Fitting a nanobody to a Sphingobacteriaceae plasmid stabilization protein

This site on a plasmid stabilization protein from Sphingobacteriaceae posed a problem of mixed chemistry. A strand presented an acidic side chain, an isoleucine, a tryptophan and polar backbone groups, while the adjoining helices interspersed hydrophobic residues with polar ones. A binder had to cover the greasy surfaces without leaving the polar groups short of partners. All structures here were computed, and the binding outcomes came from scoring their interfaces, with nothing measured.

Target sequence: MEFEIIWTKKALTTFNDRIEYLQIHFNEKEIFHFTQRVSKTLNTIKYNPLIFRKSQILNNVYNGLIIKQVSVIYRVKDDSNLIELLAFIDNRQKPNKRLS

Starting nanobody: QVQLQESGGGLVQAGDSLRLSCAASGRISIAGAMGWFRQAPGKEREFVAGISLLDGSTHYADFVKGRFTISRDNVKNTVYLQMNSLKPEDTAVYYCAAGETDSGFTREEYLDYWGQGTQVTVSS

A model of the two together, with the target as the first chain:
Amino acid sequence: MEFEIIWTKKALTTFNDRIEYLQIHFNEKEIFHFTQRVSKTLNTIKYNPLIFRKSQILNNVYNGLIIKQVSVIYRVKDDSNLIELLAFIDNRQKPNKRLS
Amino acid sequence: QVQLQESGGGLVQAGDSLRLSCAASGRISIAGAMGWFRQAPGKEREFVAGISLLDGSTHYADFVKGRFTISRDNVKNTVYLQMNSLKPEDTAVYYCAAGETDSGFTREEYLDYWGQGTQVTVSS
Repeated sequence: MEFEIIWTKKALTTFNDRIEYLQIHFNEKEIFHFTQRVSKTLNTIKYNPLIFRKSQILNNVYNGLIIKQVSVIYRVKDDSNLIELLAFIDNRQKPNKRLS
Repeated sequence: QVQLQESGGGLVQAGDSLRLSCAASGRISIAGAMGWFRQAPGKEREFVAGISLLDGSTHYADFVKGRFTISRDNVKNTVYLQMNSLKPEDTAVYYCAAGETDSGFTREEYLDYWGQGTQVTVSS
């Protein structure tokens, strides 16, 4: 069954922050690699939304690994076949910075 | 701010082809989408075709039935709508639209930027 992916404003902002980071510190090849990994992970989530680690704190929220340094946090809404992307997070940042 | 400029509209005969172009000035997020909507006189604006900037996937309205093809020029920040086998019922103003994400881009409320529109008229 295929779910529809919806981006929240926070997800877009944190995604764009990561792209900007890559633009400043790396090159177009690294940006391309990252976006390809994002596309692959989102496609996996679309067809198998429960495959990644479930949050122990938030109901129906999952942590999808993009690359070792970056995950996408998403919520599965079974009733409407929707997946909400909540944020892209840096796996090495302090917890309070990731939540703000 | 993103500005969208359509071109390529005009008057043609039924069965003819047209190619619409939409050039974007400014930066749309690579998580975004671009697409085409149309509005015939007295009707609601409706989705025609769209393309995700993230993964390149395309979507078409049912009435297209393989007659139209959306494509993107990665270098020129431009999307195209190739319209073949045009019918009089395709007569409408065609609008280019874009969104900062590819969420729900077949629905106009998810699109953040709109062009001025280009008239397509198909005579029988």

Numbering runs sequentially along each chain and follows no antibody scheme. In the starting model, the binder's CDR1 met the target mainly on its helices: S29 hydrogen bonded to target N16, I30 lay against F15, I19 and T35, and A31 against W7 and F15. In CDR3, T101 touched target W7 and L12, D102 hydrogen bonded to W7, and S103 touched I6 while bonding to the W7 backbone. Binder R107 formed a salt bridge with target E4, and binder Y110 rested on I6. Each mutant was made from, and compared with, the best design up to that point, called the parent sequence.

1. Y110L replaced the CDR3 tyrosine that rested on target I6 with a leucine. The mutant was predicted to bind far worse, and the parent sequence was kept. No reliable complex emerged, so the leucine's contacts could not be read. The broad aromatic ring may have covered I6 or supported the loop in a way that leucine could not.

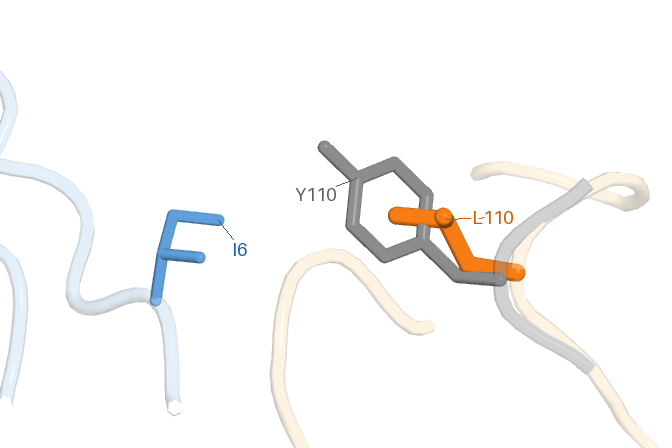
Y110L beside target I6, with the old side chain in gray, the new one in orange and the target in blue. These views use one predicted model apiece and draw its polar contacts as dashes; the text goes by what most predictions agree on, which may be fewer bonds.

2. I30P put a proline into CDR1, where isoleucine had touched target F15, I19 and T35. It ranked better and became the parent sequence. Proline kept F15 and T35 but gave up I19, while binder L54 in CDR2 gained contacts with target V38 and S39. A more compact residue plausibly let the neighboring loop settle against the helix.

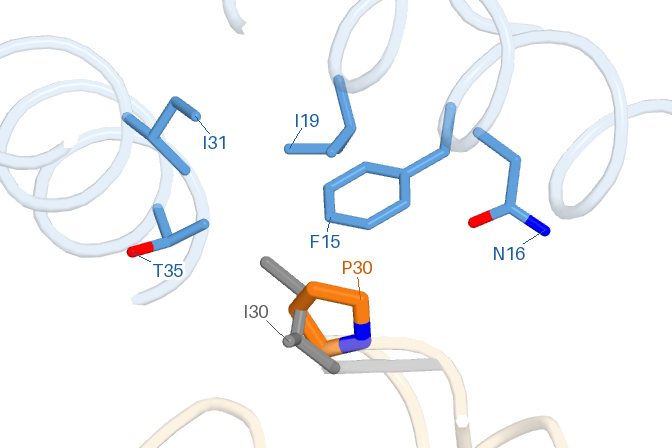
I30P with target F15, N16, I19, I31 and T35.

3. S52I enlarged a CDR2 serine that had no consistent contact with the target. This mutant ranked worse and was dropped. Isoleucine found no steady partner either. Binder L54 gained target T35, but CDR3 lost both the D102 hydrogen bond to target W7 and the R107 salt bridge to target E4. The added bulk may have acted indirectly, by shifting the loops.

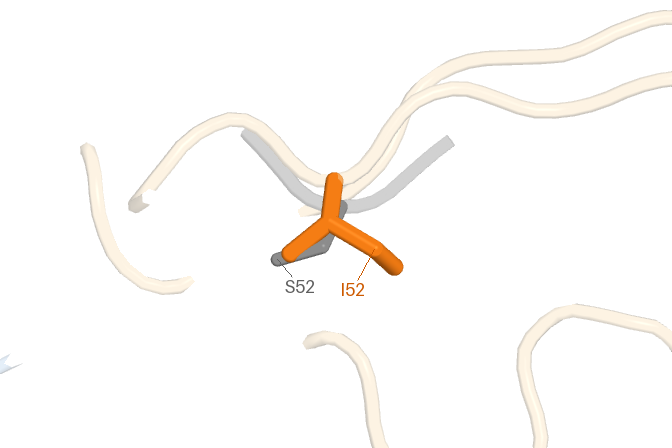
S52I, with no target residue near enough to draw.

4. G104N added an amide side chain to a CDR3 glycine that only grazed target E4 and I6. Predicted binding was far worse, so glycine stayed. The nanobody could not be placed with confidence, leaving no contacts to explain the result. One possibility is that a short polar group sat beside hydrophobic I6 without finding a partner.

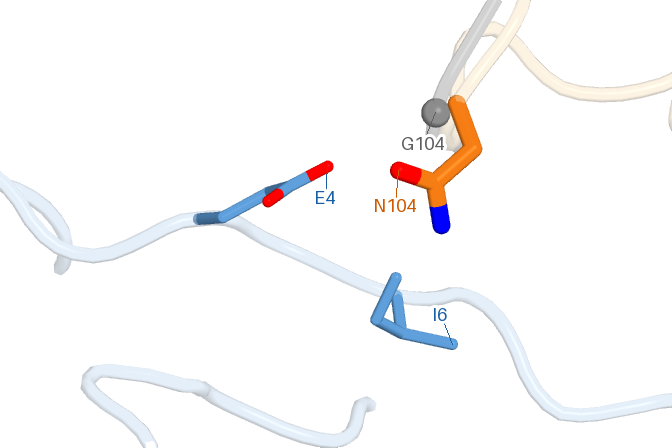
G104N next to target E4 and I6.

5. A31M lengthened the CDR1 alanine that sat against target W7 and F15. The replacement ranked far worse and was discarded. Modelling gave no dependable binding arrangement. A methyl group probably suited the space by the two aromatic rings, whereas methionine would have pushed the surfaces apart.

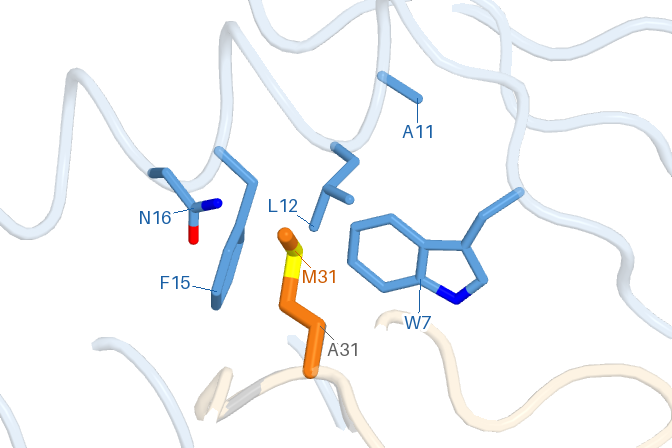
A31M laid onto the parent's pose, with target W7, A11, L12, F15 and N16.

6. P30A exchanged the recently adopted CDR1 proline, which touched target F15 and T35, for alanine. The mutant was predicted to bind better and took over as the parent sequence. Alanine retained only F15. From isoleucine to proline to alanine, the ranking rose as the side chain shrank, suggesting that a close fit of the loop mattered more than reaching additional target residues.

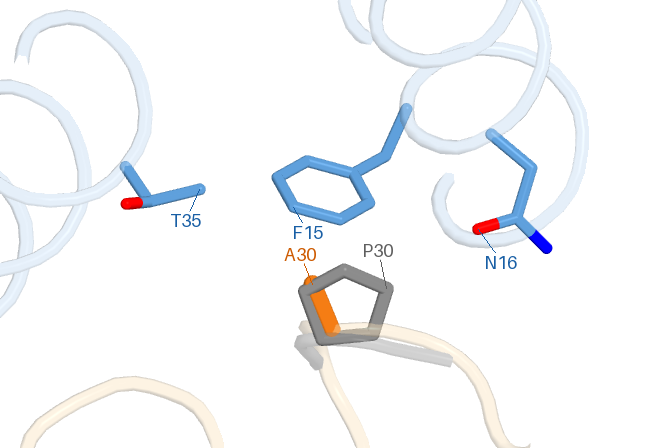
P30A with target F15, N16 and T35.

7. D102S swapped the CDR3 aspartate that hydrogen bonded to target W7 for a neutral serine. The ranking was about the same, and aspartate was retained. Serine only brushed W7, but binder D55 now lay against target S39 and hydrogen bonded to it. That gain in CDR2 may have offset the loss in CDR3, or the original bond may have contributed little.

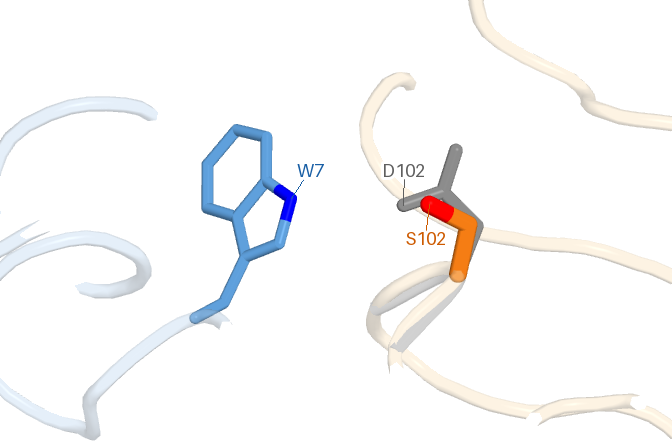
D102S beside target W7.

8. E100W placed a tryptophan in CDR3, where glutamate had made marginal contact with target L12. It ranked far worse and was not kept. No trustworthy pose was found, so the cause is uncertain. Although a nearby leucine could in principle welcome a hydrophobic partner, the large indole may have crowded the interface or reshaped the loop.

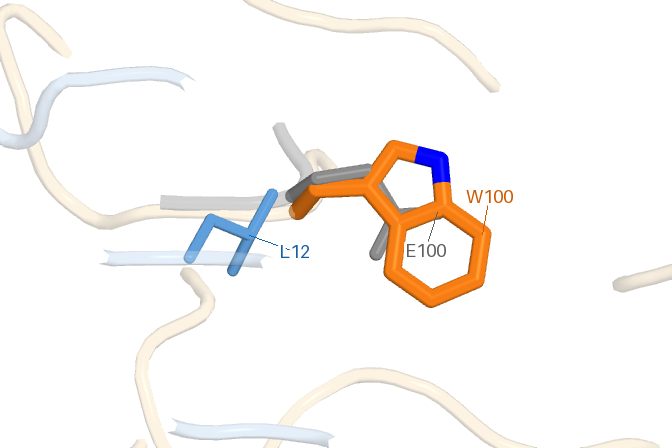
E100W beside target L12.

9. S103D introduced a negative charge at the CDR3 serine that touched target I6 and hydrogen bonded to the W7 backbone. The mutant was predicted to bind far worse, and serine stayed. It yielded no convincing complex. A carboxylate is larger than a hydroxyl, costly to strip of water and unable to donate a hydrogen bond, any of which could matter so close to the strand.

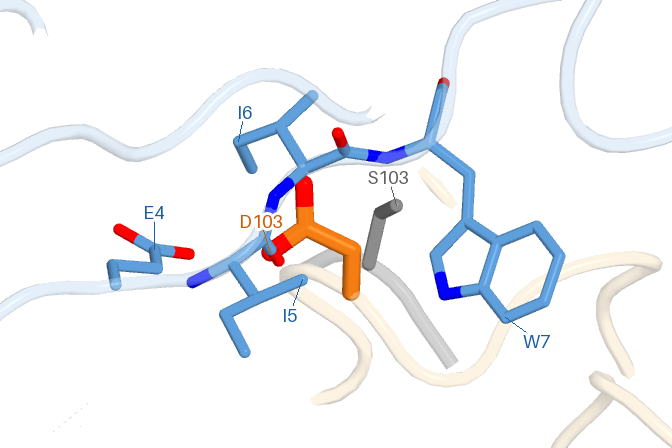
S103D superimposed on the parent's pose, with target E4, I5, I6 and W7.

10. S103P put proline in place of the same serine, the partner of target I6 and W7. It ranked far worse and was set aside. Proline lost both contacts and merely skimmed target E4, and binder D102 lost its bond to W7. Binder D55 gained packing and a hydrogen bond with target S39, evidently too little to compensate. With neither a hydroxyl nor a backbone NH, proline was probably ill equipped to pair with the strand.

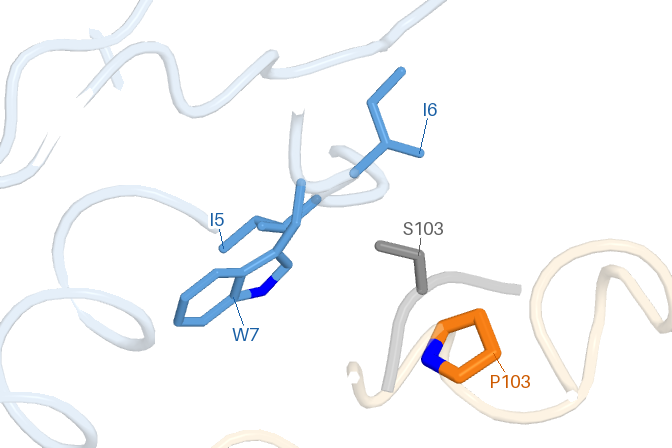
S103P with target I5, I6 and W7.

11. A31M was tried again, now with alanine at binder position 30, and again replaced the methyl group lying against target W7 and F15. The mutant ranked far worse, leaving the parent sequence unchanged. As before, no pose could be trusted. Shrinking the neighboring residue had apparently made no room for methionine.

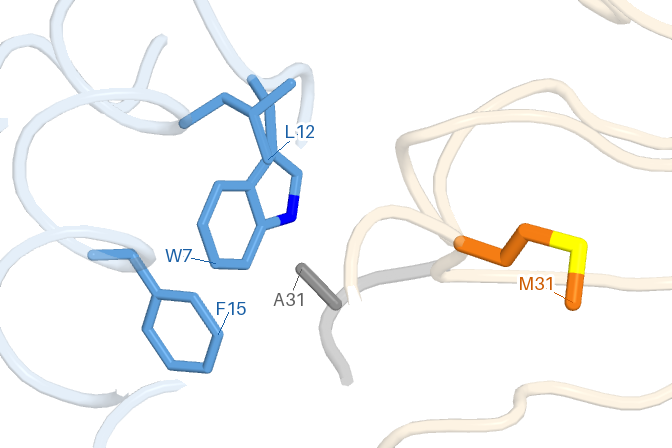
A31M laid onto the parent's pose, with target W7, L12 and F15.

12. G104E put glutamate at the CDR3 glycine that lightly touched target E4 and I6. Binding was predicted to be far worse, and the replacement was dropped. The model did not settle on a reliable complex. Repulsion between the new carboxylate and target E4 is a reasonable guess, though charge could not account for the earlier result with neutral asparagine.

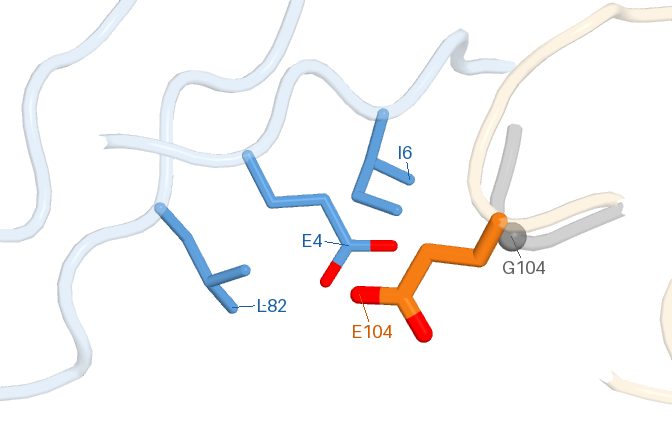
G104E overlaid on the parent's pose, with target E4, I6 and L82.

13. S103V substituted a branched hydrocarbon for the binder serine that met target I6 and the W7 backbone. It ranked far worse and was not carried forward. There was no dependable pose to inspect. Valine might suit I6 chemically, but it removed the hydroxyl and added width where the two chains probably needed to approach closely.

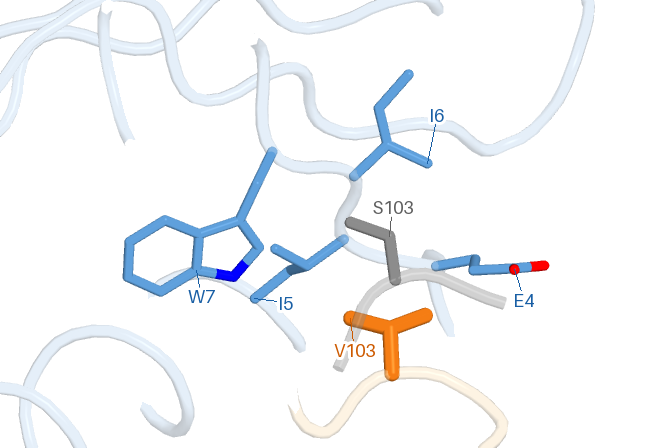
S103V with target E4, I5, I6 and W7.

14. S103E gave the binder a long acidic side chain where serine had contacted target I6 and W7. This mutant was predicted to bind far worse, so the parent sequence stood. Its placement on the target was unresolved. The extra reach relative to aspartate seemingly did not get the bulk and charge clear of the strand.

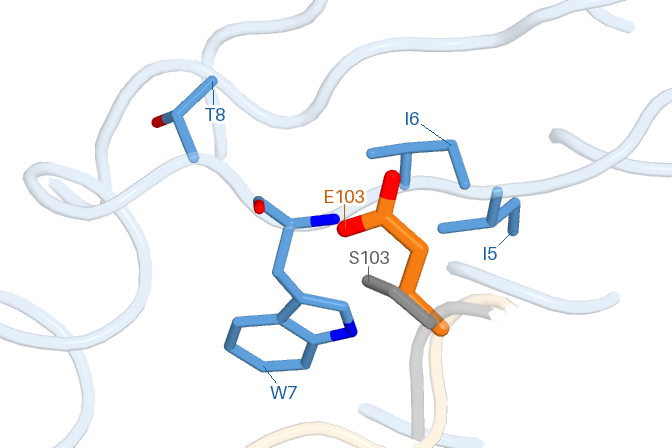
S103E laid onto the parent's pose, with target I5, I6, W7 and T8.

15. S103T kept the hydroxyl and added a methyl group to the binder serine that touched target I6 and bonded to the W7 backbone. It ranked far worse and was discarded. Threonine still touched I6, but its hydrogen bond went to the backbone of target I5, and binder D102 lost its bond to W7. Even one methyl group appeared able to disturb the loop's fit along the strand.

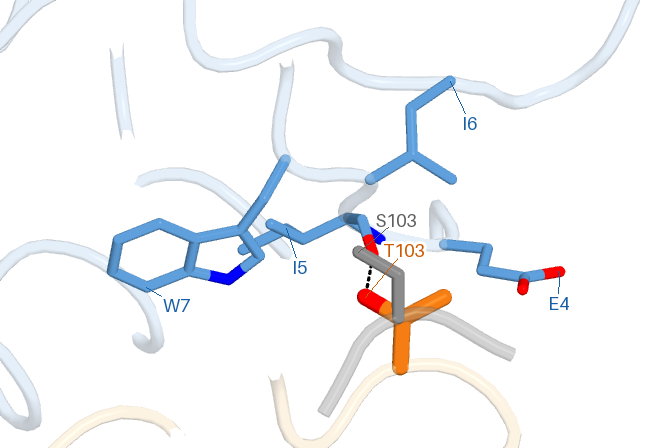
S103T with target E4, I5, I6 and W7.

16. G104R placed arginine at the CDR3 glycine that had only glancing contact with target E4 and I6. The mutant was predicted to bind better and became the parent sequence. Arginine lay against both residues and formed a salt bridge with E4, while binder R107 lost its own bridge to that glutamate. A long hydrocarbon stem ending in a positive charge likely matched both I6 and E4, a combination that neither asparagine nor glutamate offered.

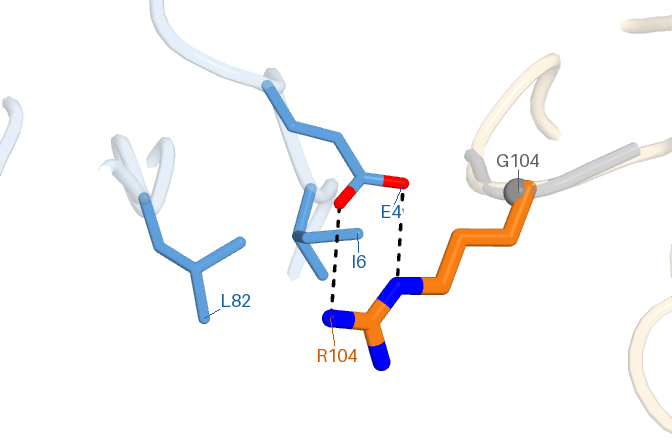
G104R with target E4, I6 and L82.

17. L53F made an aromatic residue of a CDR2 leucine that had no persistent target contact. Predicted binding was essentially unchanged, and leucine was kept. Phenylalanine did not engage the target either. Next door, binder L54 traded a backbone hydrogen bond to target S39 for packing against that residue, perhaps a roughly even exchange.

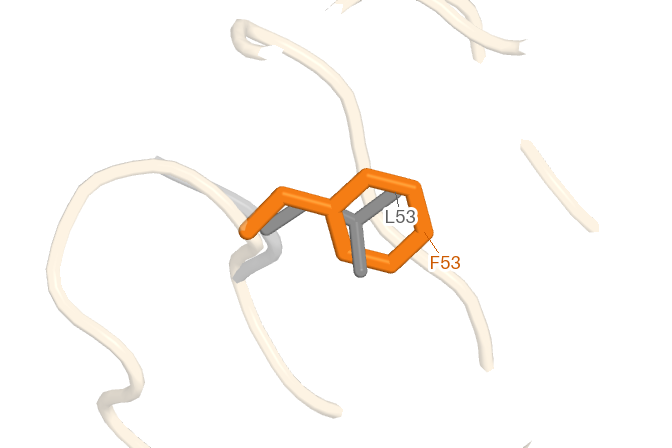
L53F, with no target residue close enough to show.

18. S103T was repeated in the parent sequence carrying R104, where serine still touched target I6 and bonded to the W7 backbone. It ranked worse, a milder setback than before, and serine remained. This time threonine preserved both interactions, so the contacts did not explain the drop. Binder R104 may have helped hold the loop in place while the methyl group still fitted awkwardly.

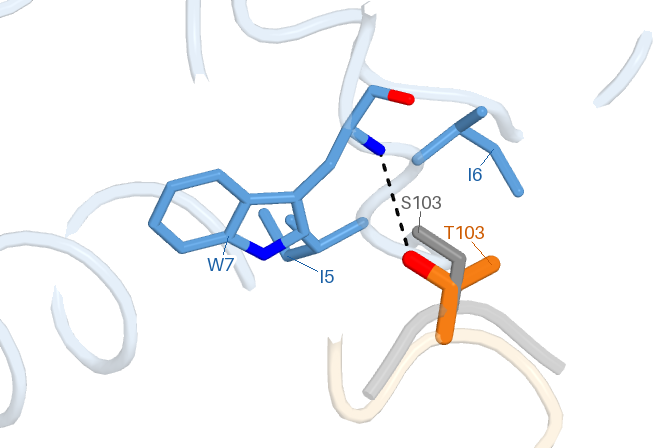
S103T with target I5, I6 and W7.

19. R27G removed the side chain of a CDR1 arginine that just reached target Q23. The mutant ranked about level with the parent sequence and was not adopted. Glycine made no lasting contact, which suggested that this peripheral arginine had contributed little.

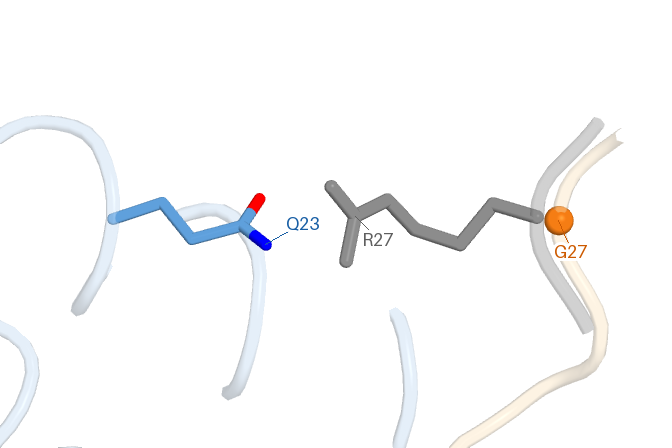
R27G near target Q23.

The best design overall came from mutant 16. It differed from the start by I30A, reached through proline, and by G104R. It ranked far better than the starting nanobody, and its interface was predicted with confidence.

Final nanobody: QVQLQESGGGLVQAGDSLRLSCAASGRISAAGAMGWFRQAPGKEREFVAGISLLDGSTHYADFVKGRFTISRDNVKNTVYLQMNSLKPEDTAVYYCAAGETDSRFTREEYLDYWGQGTQVTVSS

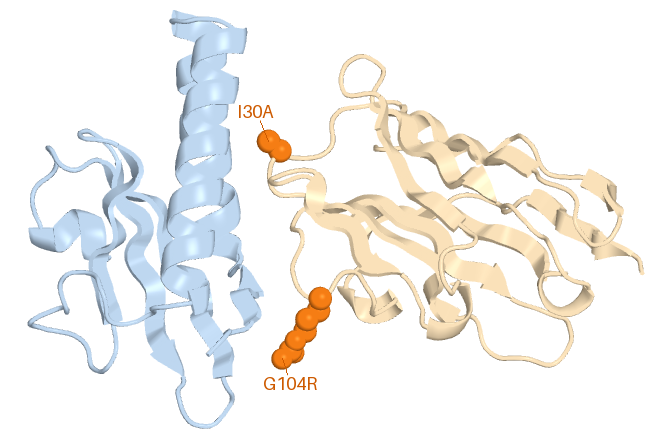
The whole final complex, with the target in pale blue, the binder in pale orange and the side chains changed by I30A and G104R as orange spheres.

Along the target's strand, the predictions favored a closely fitted CDR3. Binder position 103 did best as serine, touching target I6 and bonding to the W7 backbone; acidic residues, valine, proline and even threonine all ranked below it. Position 104 favored arginine, long and positive enough to cover target I6 and pair with E4, and strongly disfavored asparagine and glutamate. Binder T101 against target W7 and L12, and D102 bonded to W7, completed this stretch, although serine could stand in at 102.

Around target F15 and W7, the predictions favored small nonpolar side chains, with alanine at both binder positions 30 and 31. Binder S29 bonded to target N16, and L54 met V38 and S39, but neither they nor T101 were varied, so their preferences remain open. The replacements at binder positions 27 and 53 made little difference. The predictions argued against adding hydrophobic bulk at 31, 52 or 100, and against trading Y110 for leucine, even though that tyrosine was no longer among the main contacts in the final model.